Editing an antibody against a BsuPI-related protein

The target is a BsuPI-related putative proteinase inhibitor from Petroclostridium. The site is a largely hydrophobic face of beta strands, with a few charged residues and neighbouring loops.

Target sequence: MHVPKKYIKMTDLGAKPQYDAAMMEEGLYESLILNNYQFRRNSLLKILLVKVNLGCKEAELHYNTGQRYEFVIKDRMNTEKWKWSVGKEFVPIDESLALEVGKSKVYSALWRIPKDSEPGIYMLEGWNTAEQLKDKKLKVRFNVIP

Starting antibody Fv: VH: EVQLVESGGGLIQPGGSLRLSCAASGFTFSYFLMSWVRQAPGKGLEWVSVILLDGRAYYADSVKGRFTISRDNSKNTLYLQMNSLRAEDTAVYYCARMRILPGLDVWGQGTTVTVSS VL: DIQLTQSPSFLSASVGDRVTITCRASQGVSYFLAWYQQKPGKAPKLLIYAVDFLQSGVPSRFSGSGSGTEFTLTISSLQPEDFATYYCLHNYLESTFGLGTKVEIK

Folding the sequences together gives this model.
Amino acid sequence: MHVPKKYIKMTDLGAKPQYDAAMMEEGLYESLILNNYQFRRNSLLKILLVKVNLGCKEAELHYNTGQRYEFVIKDRMNTEKWKWSVGKEFVPIDESLALEVGKSKVYSALWRIPKDSEPGIYMLEGWNTAEQLKDKKLKVRFNVIP
Amino acid sequence: EVQLVESGGGLIQPGGSLRLSCAASGFTFSYFLMSWVRQAPGKGLEWVSVILLDGRAYYADSVKGRFTISRDNSKNTLYLQMNSLRAEDTAVYYCARMRILPGLDVWGQGTTVTVSS
Amino acid sequence: DIQLTQSPSFLSASVGDRVTITCRASQGVSYFLAWYQQKPGKAPKLLIYAVDFLQSGVPSRFSGSGSGTEFTLTISSLQPEDFATYYCLHNYLESTFGLGTKVEIK
């Protein structure tokens, strides 16, 4: 069985606006998805991070804490406007989790865009916190309008 | 513009074979899963097959062993080889672009296959 | 194998009505549930994916909801162009369509 080994950024994929990014490495498919590409201030932004084992063997993912995923939103000046984990606590326990062939994990979060947000382009970054994946961040741009 | 254009449909006798093609444009074909979906006259949609990025494929039970999905990424083309055709294979066959989410987001116009004596 | 049961199979409604269509899965489908609209002679059109995510270009009168095994497509105020057949889809590695719900003019 052949499994693609290349990292693929789905945001490069065509003429239509893309509300998501995806990558696949060693049979693990990950996708970061927003519910829109344009939002008014004070509206609700919904995020999904999807991980699917499309490979030929079980994936073992090692975590140093109870945290499984992270989301960060930055403005066009690269200033962090939101980080999902802020104000949350995670057990400090190492754990390895198996993701069997054909199985998935889906993580979600909501962010209410602040009423005083500057209009313009923002970047959502999302990633799985497993040691194998923490440096493989997905990025999706979106626009905030008044 | 993202487009999918099916071709290769026609009239064929039971037991015959037919090969459908789907030409893709406006996106990086090799980054997407691809599916075939069919619709018999007056009936609902029926998923037929999907091909993964690594070439593995899944099939509906109604077509296993008779149909083969394949792709040629250098030509941006998806194929469906249909063998041992039966009357119940009569349908419009749609090509669709796929990711696990959002699913089947872009569809072709369909090509008609009629299996009749 | 996952089976999807749509209800009703047929619905008669007037312009301006709130319309609700239900899809029940034989087992949990997580976020892998989508809704499609199809008009005669045309390819299906994606409306809603991931249960409640609105596809680009789809009017905001369409919405999705549900979790686990029960899912709903809602049209808040039916328009003349919304008379069509609607399908739910469980879309994963293998996929399954519901049998469809035809929405007609009362």

Every structure and effect described here comes from computational prediction, not measurement. Numbering runs sequentially along each chain, without an antibody scheme. Each step starts from the current lead, and its edits are kept only where stated.

Light-chain F32 rests on target V50. What happens with F32I?

Prediction: Computed binding goes down. Isoleucine meets target V106 instead, and heavy-chain contacts with target I8 and M24 are lost. A flat ring may fit here better than a branched side chain.

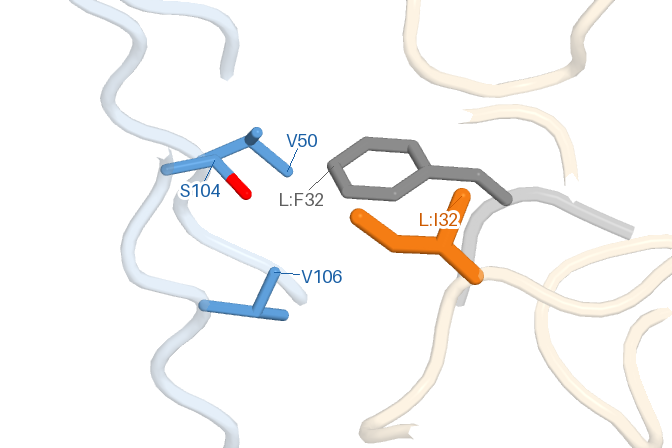
Light-chain F32I, with the old side chain gray, the new one orange, and target V50, S104 and V106 blue. In every panel, a dashed line is a polar contact in that particular model; a bond that most other predictions lack is treated as absent in the text.

Heavy-chain L101, in CDR-H3, lies against target I33 and V50. What does L101P do?

Prediction: The predicted effect is strongly negative. Proline keeps both contacts, but heavy-chain I100 loses target V52 and light-chain Y92 loses target S104. Its constrained backbone may disturb the surrounding fit.

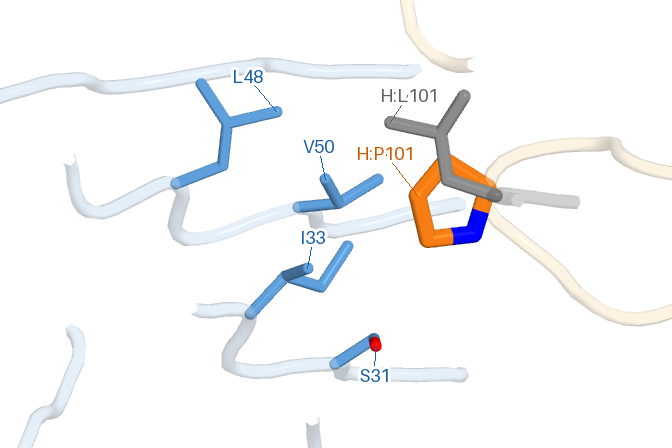
Heavy-chain L101P beside target I33, L48 and V50.

In CDR-H2, heavy-chain L53 touches target M24. How does L53F fare?

Prediction: Computed binding goes up, and this becomes the current lead. Phenylalanine reaches target M23, Y29 and L54, probably covering this hydrophobic patch more fully. Heavy-chain R99 also trades its salt bridge with target D20 for a hydrogen bond and packing with target Y19.

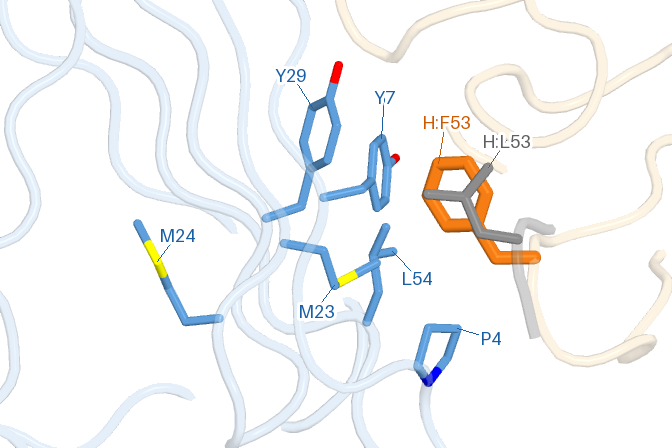
Heavy-chain L53F among target M23, M24, Y29 and L54.

Heavy-chain I100 sits against target Y29 and V52. What follows from I100Y?

Prediction: The predicted effect is negative. Tyrosine keeps both partners, while a hydrogen bond to target Y19 is lost elsewhere and one to target S104 appears. The contacts offer no clear explanation.

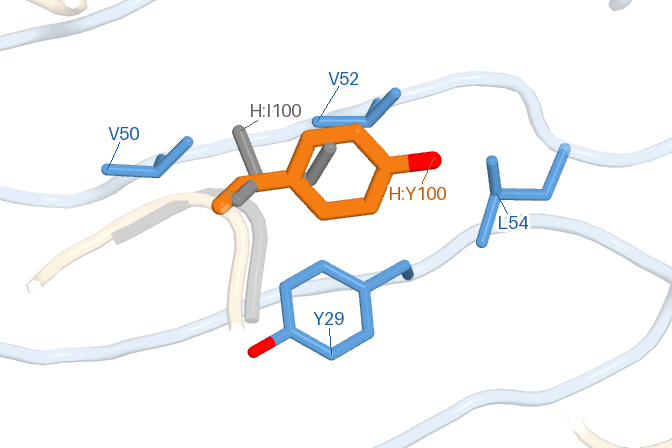
Heavy-chain I100Y near target Y29 and V52.

Heavy-chain F27 grazes target D12, and light-chain Y31 covers target L48 and V106. What if heavy-chain F27A and light-chain Y31S come together?

Prediction: Computed binding goes down sharply. The antibody shifts position, alanine just reaches target L13, and serine keeps V106 but loses L48. Uncovering that leucine may be costly, though this step cannot separate the edits.

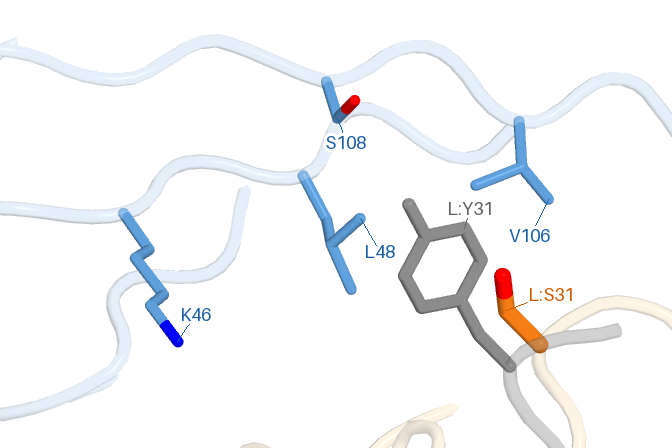
Light-chain Y31S beside target L48 and V106.

In the current lead, heavy-chain L101 contacts target I33, while light-chain F32 brushes target S104 and V106. What comes of heavy-chain L101Y with light-chain F32D?

Prediction: The pair has a large negative predicted effect. Tyrosine contacts target I33 and V50, while aspartate finds no stable partner. A charge beside a hydrophobic surface could be responsible, as could the tyrosine's bulk.

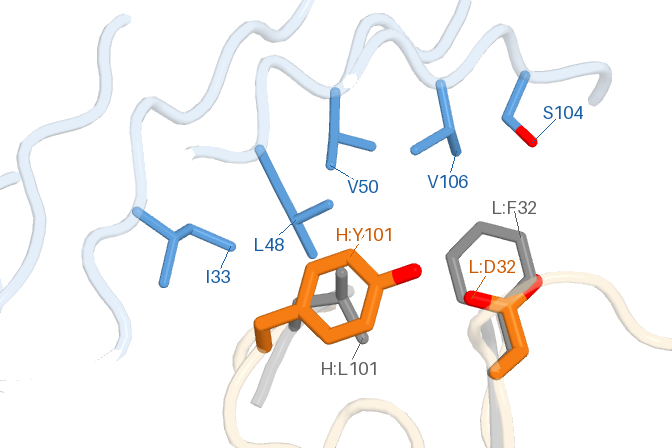
Heavy-chain L101Y and light-chain F32D with target I33, V50, S104 and V106.

How about heavy-chain F27I and I100T, changing the residue that skims target D12 and the one against target Y29 and V52?

Prediction: Computed binding goes down. The antibody sits differently, with the isoleucine making no lasting contact and threonine moving to target D20 and I33. A small polar residue may suit the Y29 and V52 patch poorly, but neither edit is tested alone.

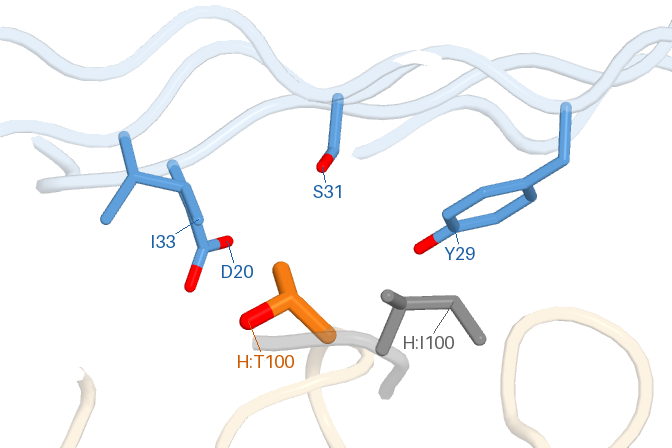
Heavy-chain I100T near target D20, Y29 and I33, with the old binder laid onto the new pose.

Light-chain D52, in CDR-L2, forms a salt bridge with target K46. What does D52N change?

Prediction: The predicted effect is negative. Asparagine only grazes the lysine. Since it is about the size of aspartate, the missing charge is the likely cause.

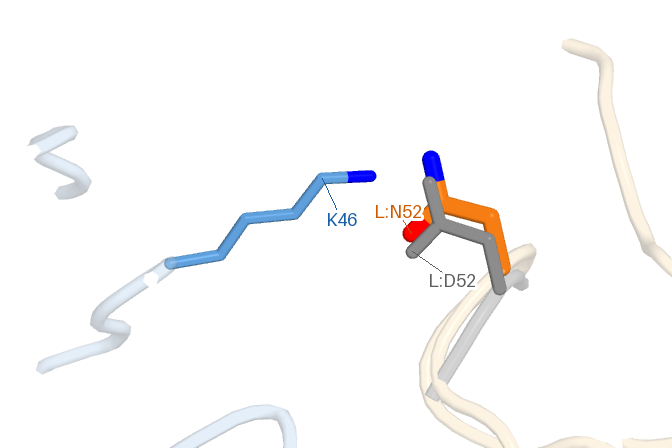
Light-chain D52N beside target K46.

Light-chain Y31 lies over target L48 and V106 from CDR-L1. How does Y31N compare?

Prediction: Computed binding goes down. Asparagine makes only faint contact with either residue. In keeping with the earlier serine, a small polar side chain seems unable to replace the ring's broad surface.

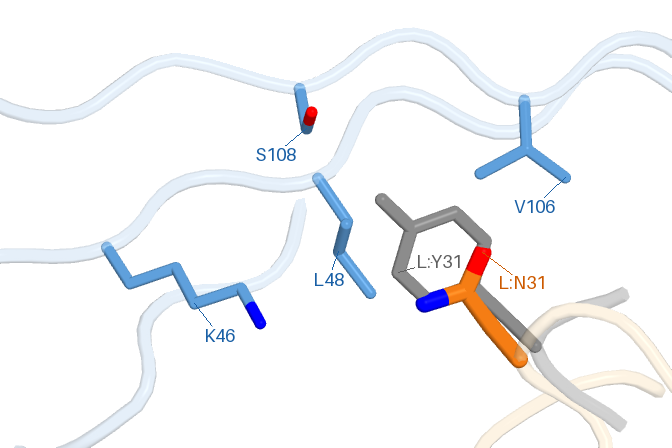
Light-chain Y31N near target L48 and V106.

Heavy-chain F53 contacts target M23, Y29 and L54, and light-chain D52 pairs with target K46. What happens with heavy-chain F53T plus light-chain D52E?

Prediction: Computed binding goes far down. Glutamate preserves the salt bridge, but threonine leaves the ring's partners and merely brushes target M24. Lost packing looks the likelier cause, although the glutamate may contribute.

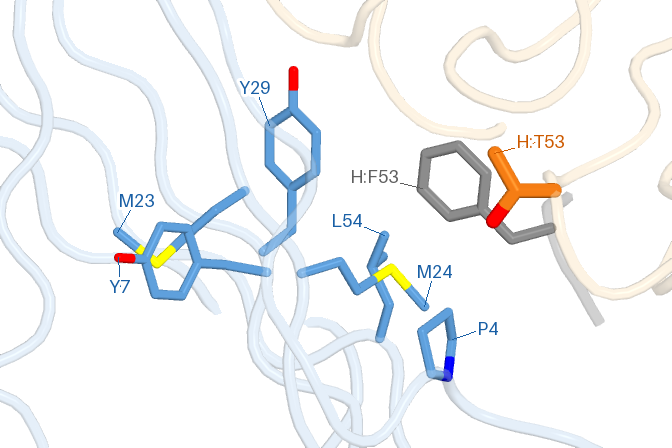
Heavy-chain F53T among target M23, M24, Y29 and L54.

Heavy-chain D54 has glancing contacts with target M1, H2 and L54. What does D54A do?

Prediction: Computed binding stays about level. Alanine has no regular partner, suggesting that those peripheral contacts add little.

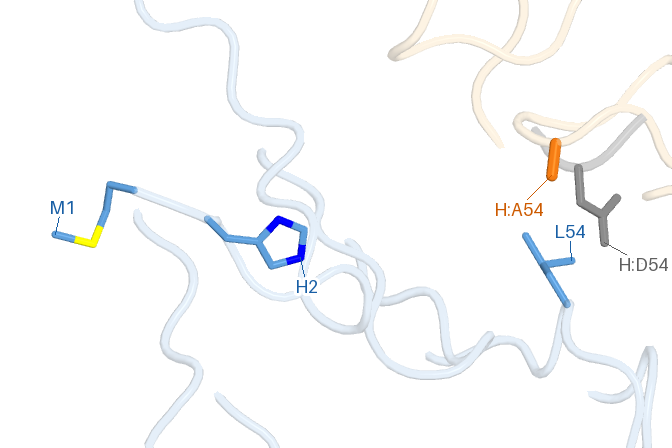
Heavy-chain D54A near target M1, H2 and L54.

Heavy-chain I100 meets target Y29 and V52, while heavy-chain P102 has no consistent contact. What is the effect of I100P with P102M?

Prediction: The predicted effect is positive, and both edits join L53F in the current lead. Proline keeps target Y29 and V52, methionine adds packing against target D20 and I33, and heavy-chain R99 returns from target Y19 to its D20 salt bridge. Methionine may fill unused space while proline steadies the loop, but the gain belongs to the pair.

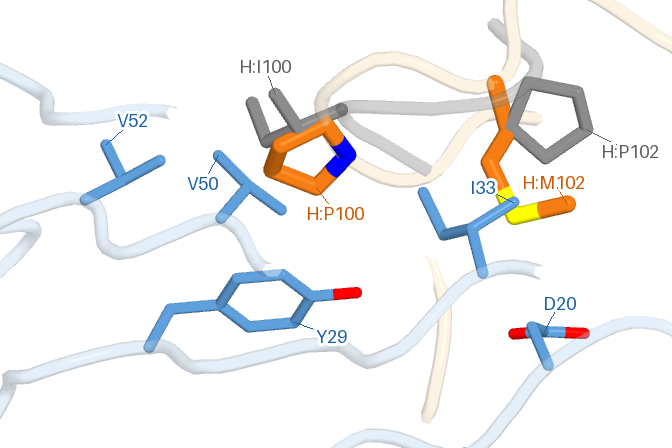
Heavy-chain I100P and P102M with target D20, Y29, I33 and V52.

Heavy-chain Y31 now leans on target M10 and T11, and light-chain F32 on target S104 and V106. How do heavy-chain Y31N and light-chain F32H fare together?

Prediction: The predicted effect is roughly neutral. Asparagine touches target I8 and hydrogen bonds to D12, while histidine hydrogen bonds to target S104. These bonds may simply offset lost packing.

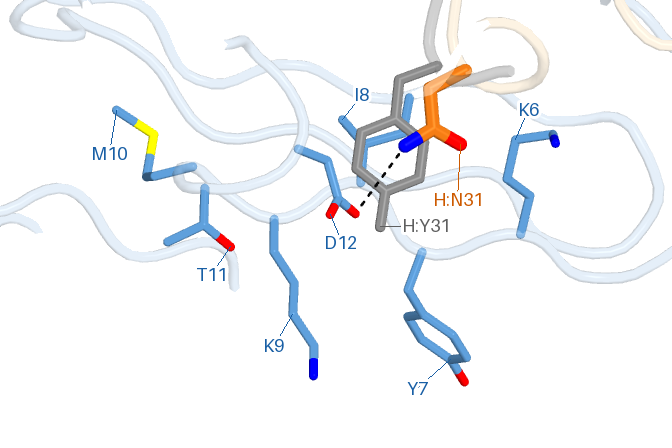
Heavy-chain Y31N beside target I8, M10, T11 and D12.

What about heavy-chain Y31N alone, replacing the CDR-H1 ring that meets target M10 and T11?

Prediction: Computed binding is essentially unchanged. Asparagine contacts target I8, this time without the hydrogen bond. This position apparently does not need a ring.

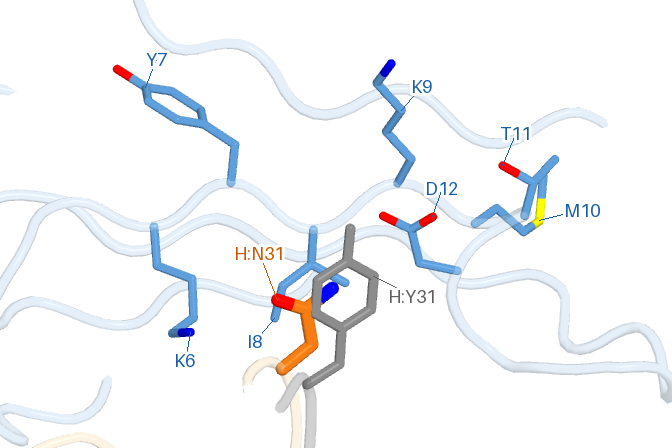
Heavy-chain Y31N with target I8, M10 and T11.

Heavy-chain A57 makes no lasting contact with the target. What follows from A57G?

Prediction: Computed binding holds about steady. Glycine has no partner either, so the missing methyl group probably matters little.

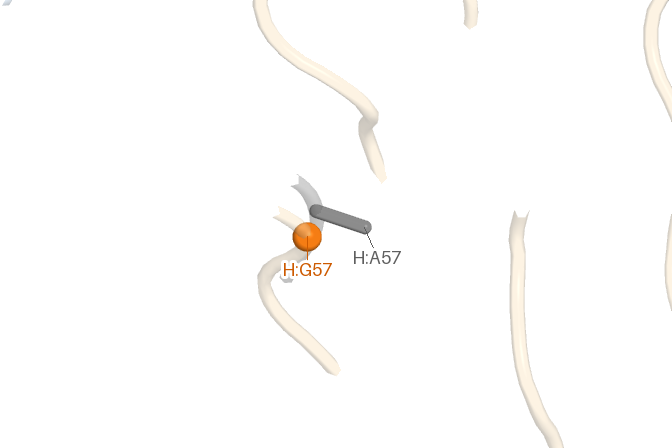
Heavy-chain A57G, with no target residue close enough to draw.

Heavy-chain Y31 touches target M10 and T11, and light-chain Y49, in the framework, skims target Y19, I33 and L34. What do heavy-chain Y31F and light-chain Y49L do?

Prediction: Their predicted effect is negative. Phenylalanine moves to target K6 and I8, and leucine falls out of regular contact. The earlier tolerance at heavy-chain position 31 casts suspicion on the framework edit, without isolating it.

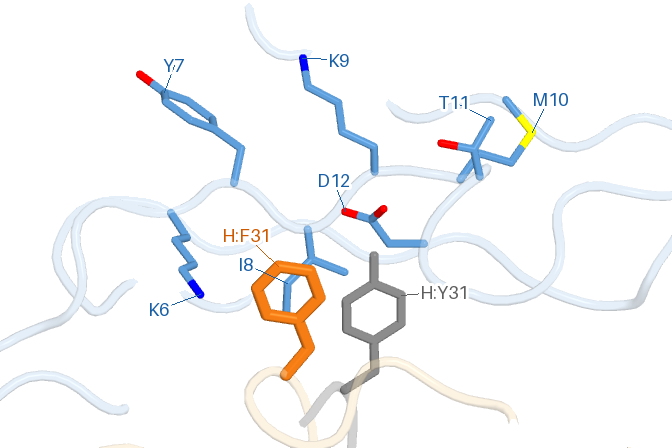
Heavy-chain Y31F near target K6, I8, M10 and T11.

Light-chain F32 rests against target S104 and V106. How does F32H do by itself?

Prediction: Computed binding hardly moves. Histidine touches both residues lightly. Set beside isoleucine and aspartate, tried in earlier leads, this suggests that a flat ring is what suits the position.

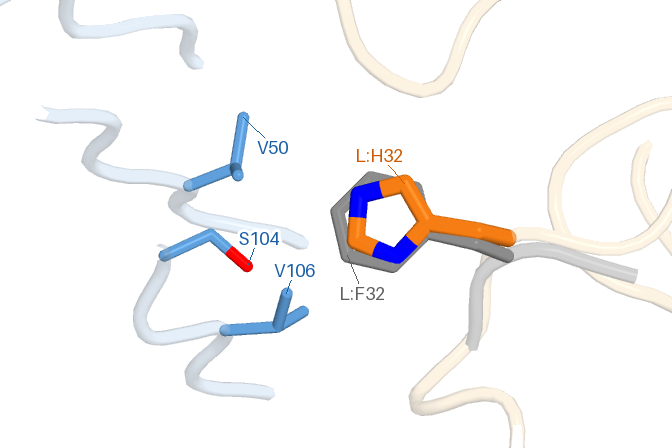
Light-chain F32H beside target V50, S104 and V106.

The best design overall carries heavy-chain L53F, I100P and P102M, with the light chain unchanged. Its computed binding is far above that of the start, and its interface is predicted with confidence.

Final sequence: VH: EVQLVESGGGLIQPGGSLRLSCAASGFTFSYFLMSWVRQAPGKGLEWVSVILFDGRAYYADSVKGRFTISRDNSKNTLYLQMNSLRAEDTAVYYCARMRPLMGLDVWGQGTTVTVSS VL: DIQLTQSPSFLSASVGDRVTITCRASQGVSYFLAWYQQKPGKAPKLLIYAVDFLQSGVPSRFSGSGSGTEFTLTISSLQPEDFATYYCLHNYLESTFGLGTKVEIK

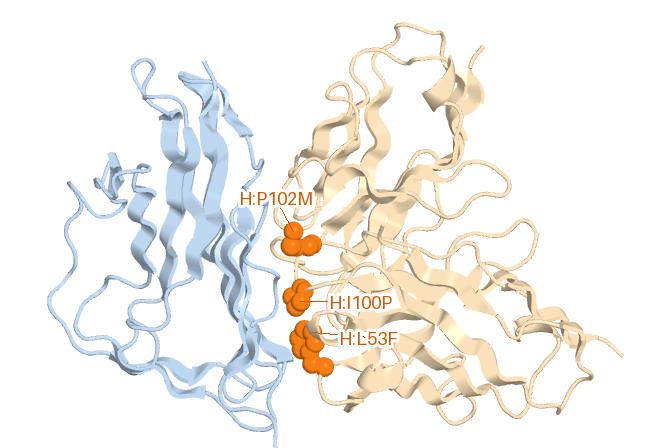
The final complex, with the target pale blue, the binder pale orange and the changed side chains as orange spheres.

The predictions favor well-fitted hydrophobic cover across this target's strands. On the heavy chain, that means an aromatic ring at 53 against target M10, M24, Y29 and L54. It also means proline, leucine and methionine at 100 to 102, spanning target Y29, V52, V50, L48 and I33. On the light chain, they favor tyrosine at 31 over target L48 and V106, and phenylalanine or histidine at 32. Light-chain F53, Y92 and L93 add further packing, though no step tests them.

Among the polar positions, the predictions favor keeping aspartate at light-chain 52, although its salt bridge to target K46 is not among the final design's main contacts. Heavy-chain R99 pairs with target D20, and heavy-chain R56 hydrogen bonds to the backbone of target L54 and G55, but neither arginine is tested. Heavy-chain 31, 54 and 57 accept the smaller residues tried.

The changes to avoid, by these predictions, are proline at heavy-chain 101, tyrosine at heavy-chain 100, small polar residues at light-chain 31, loss of the ring at light-chain 32, and loss of the charge at light-chain 52.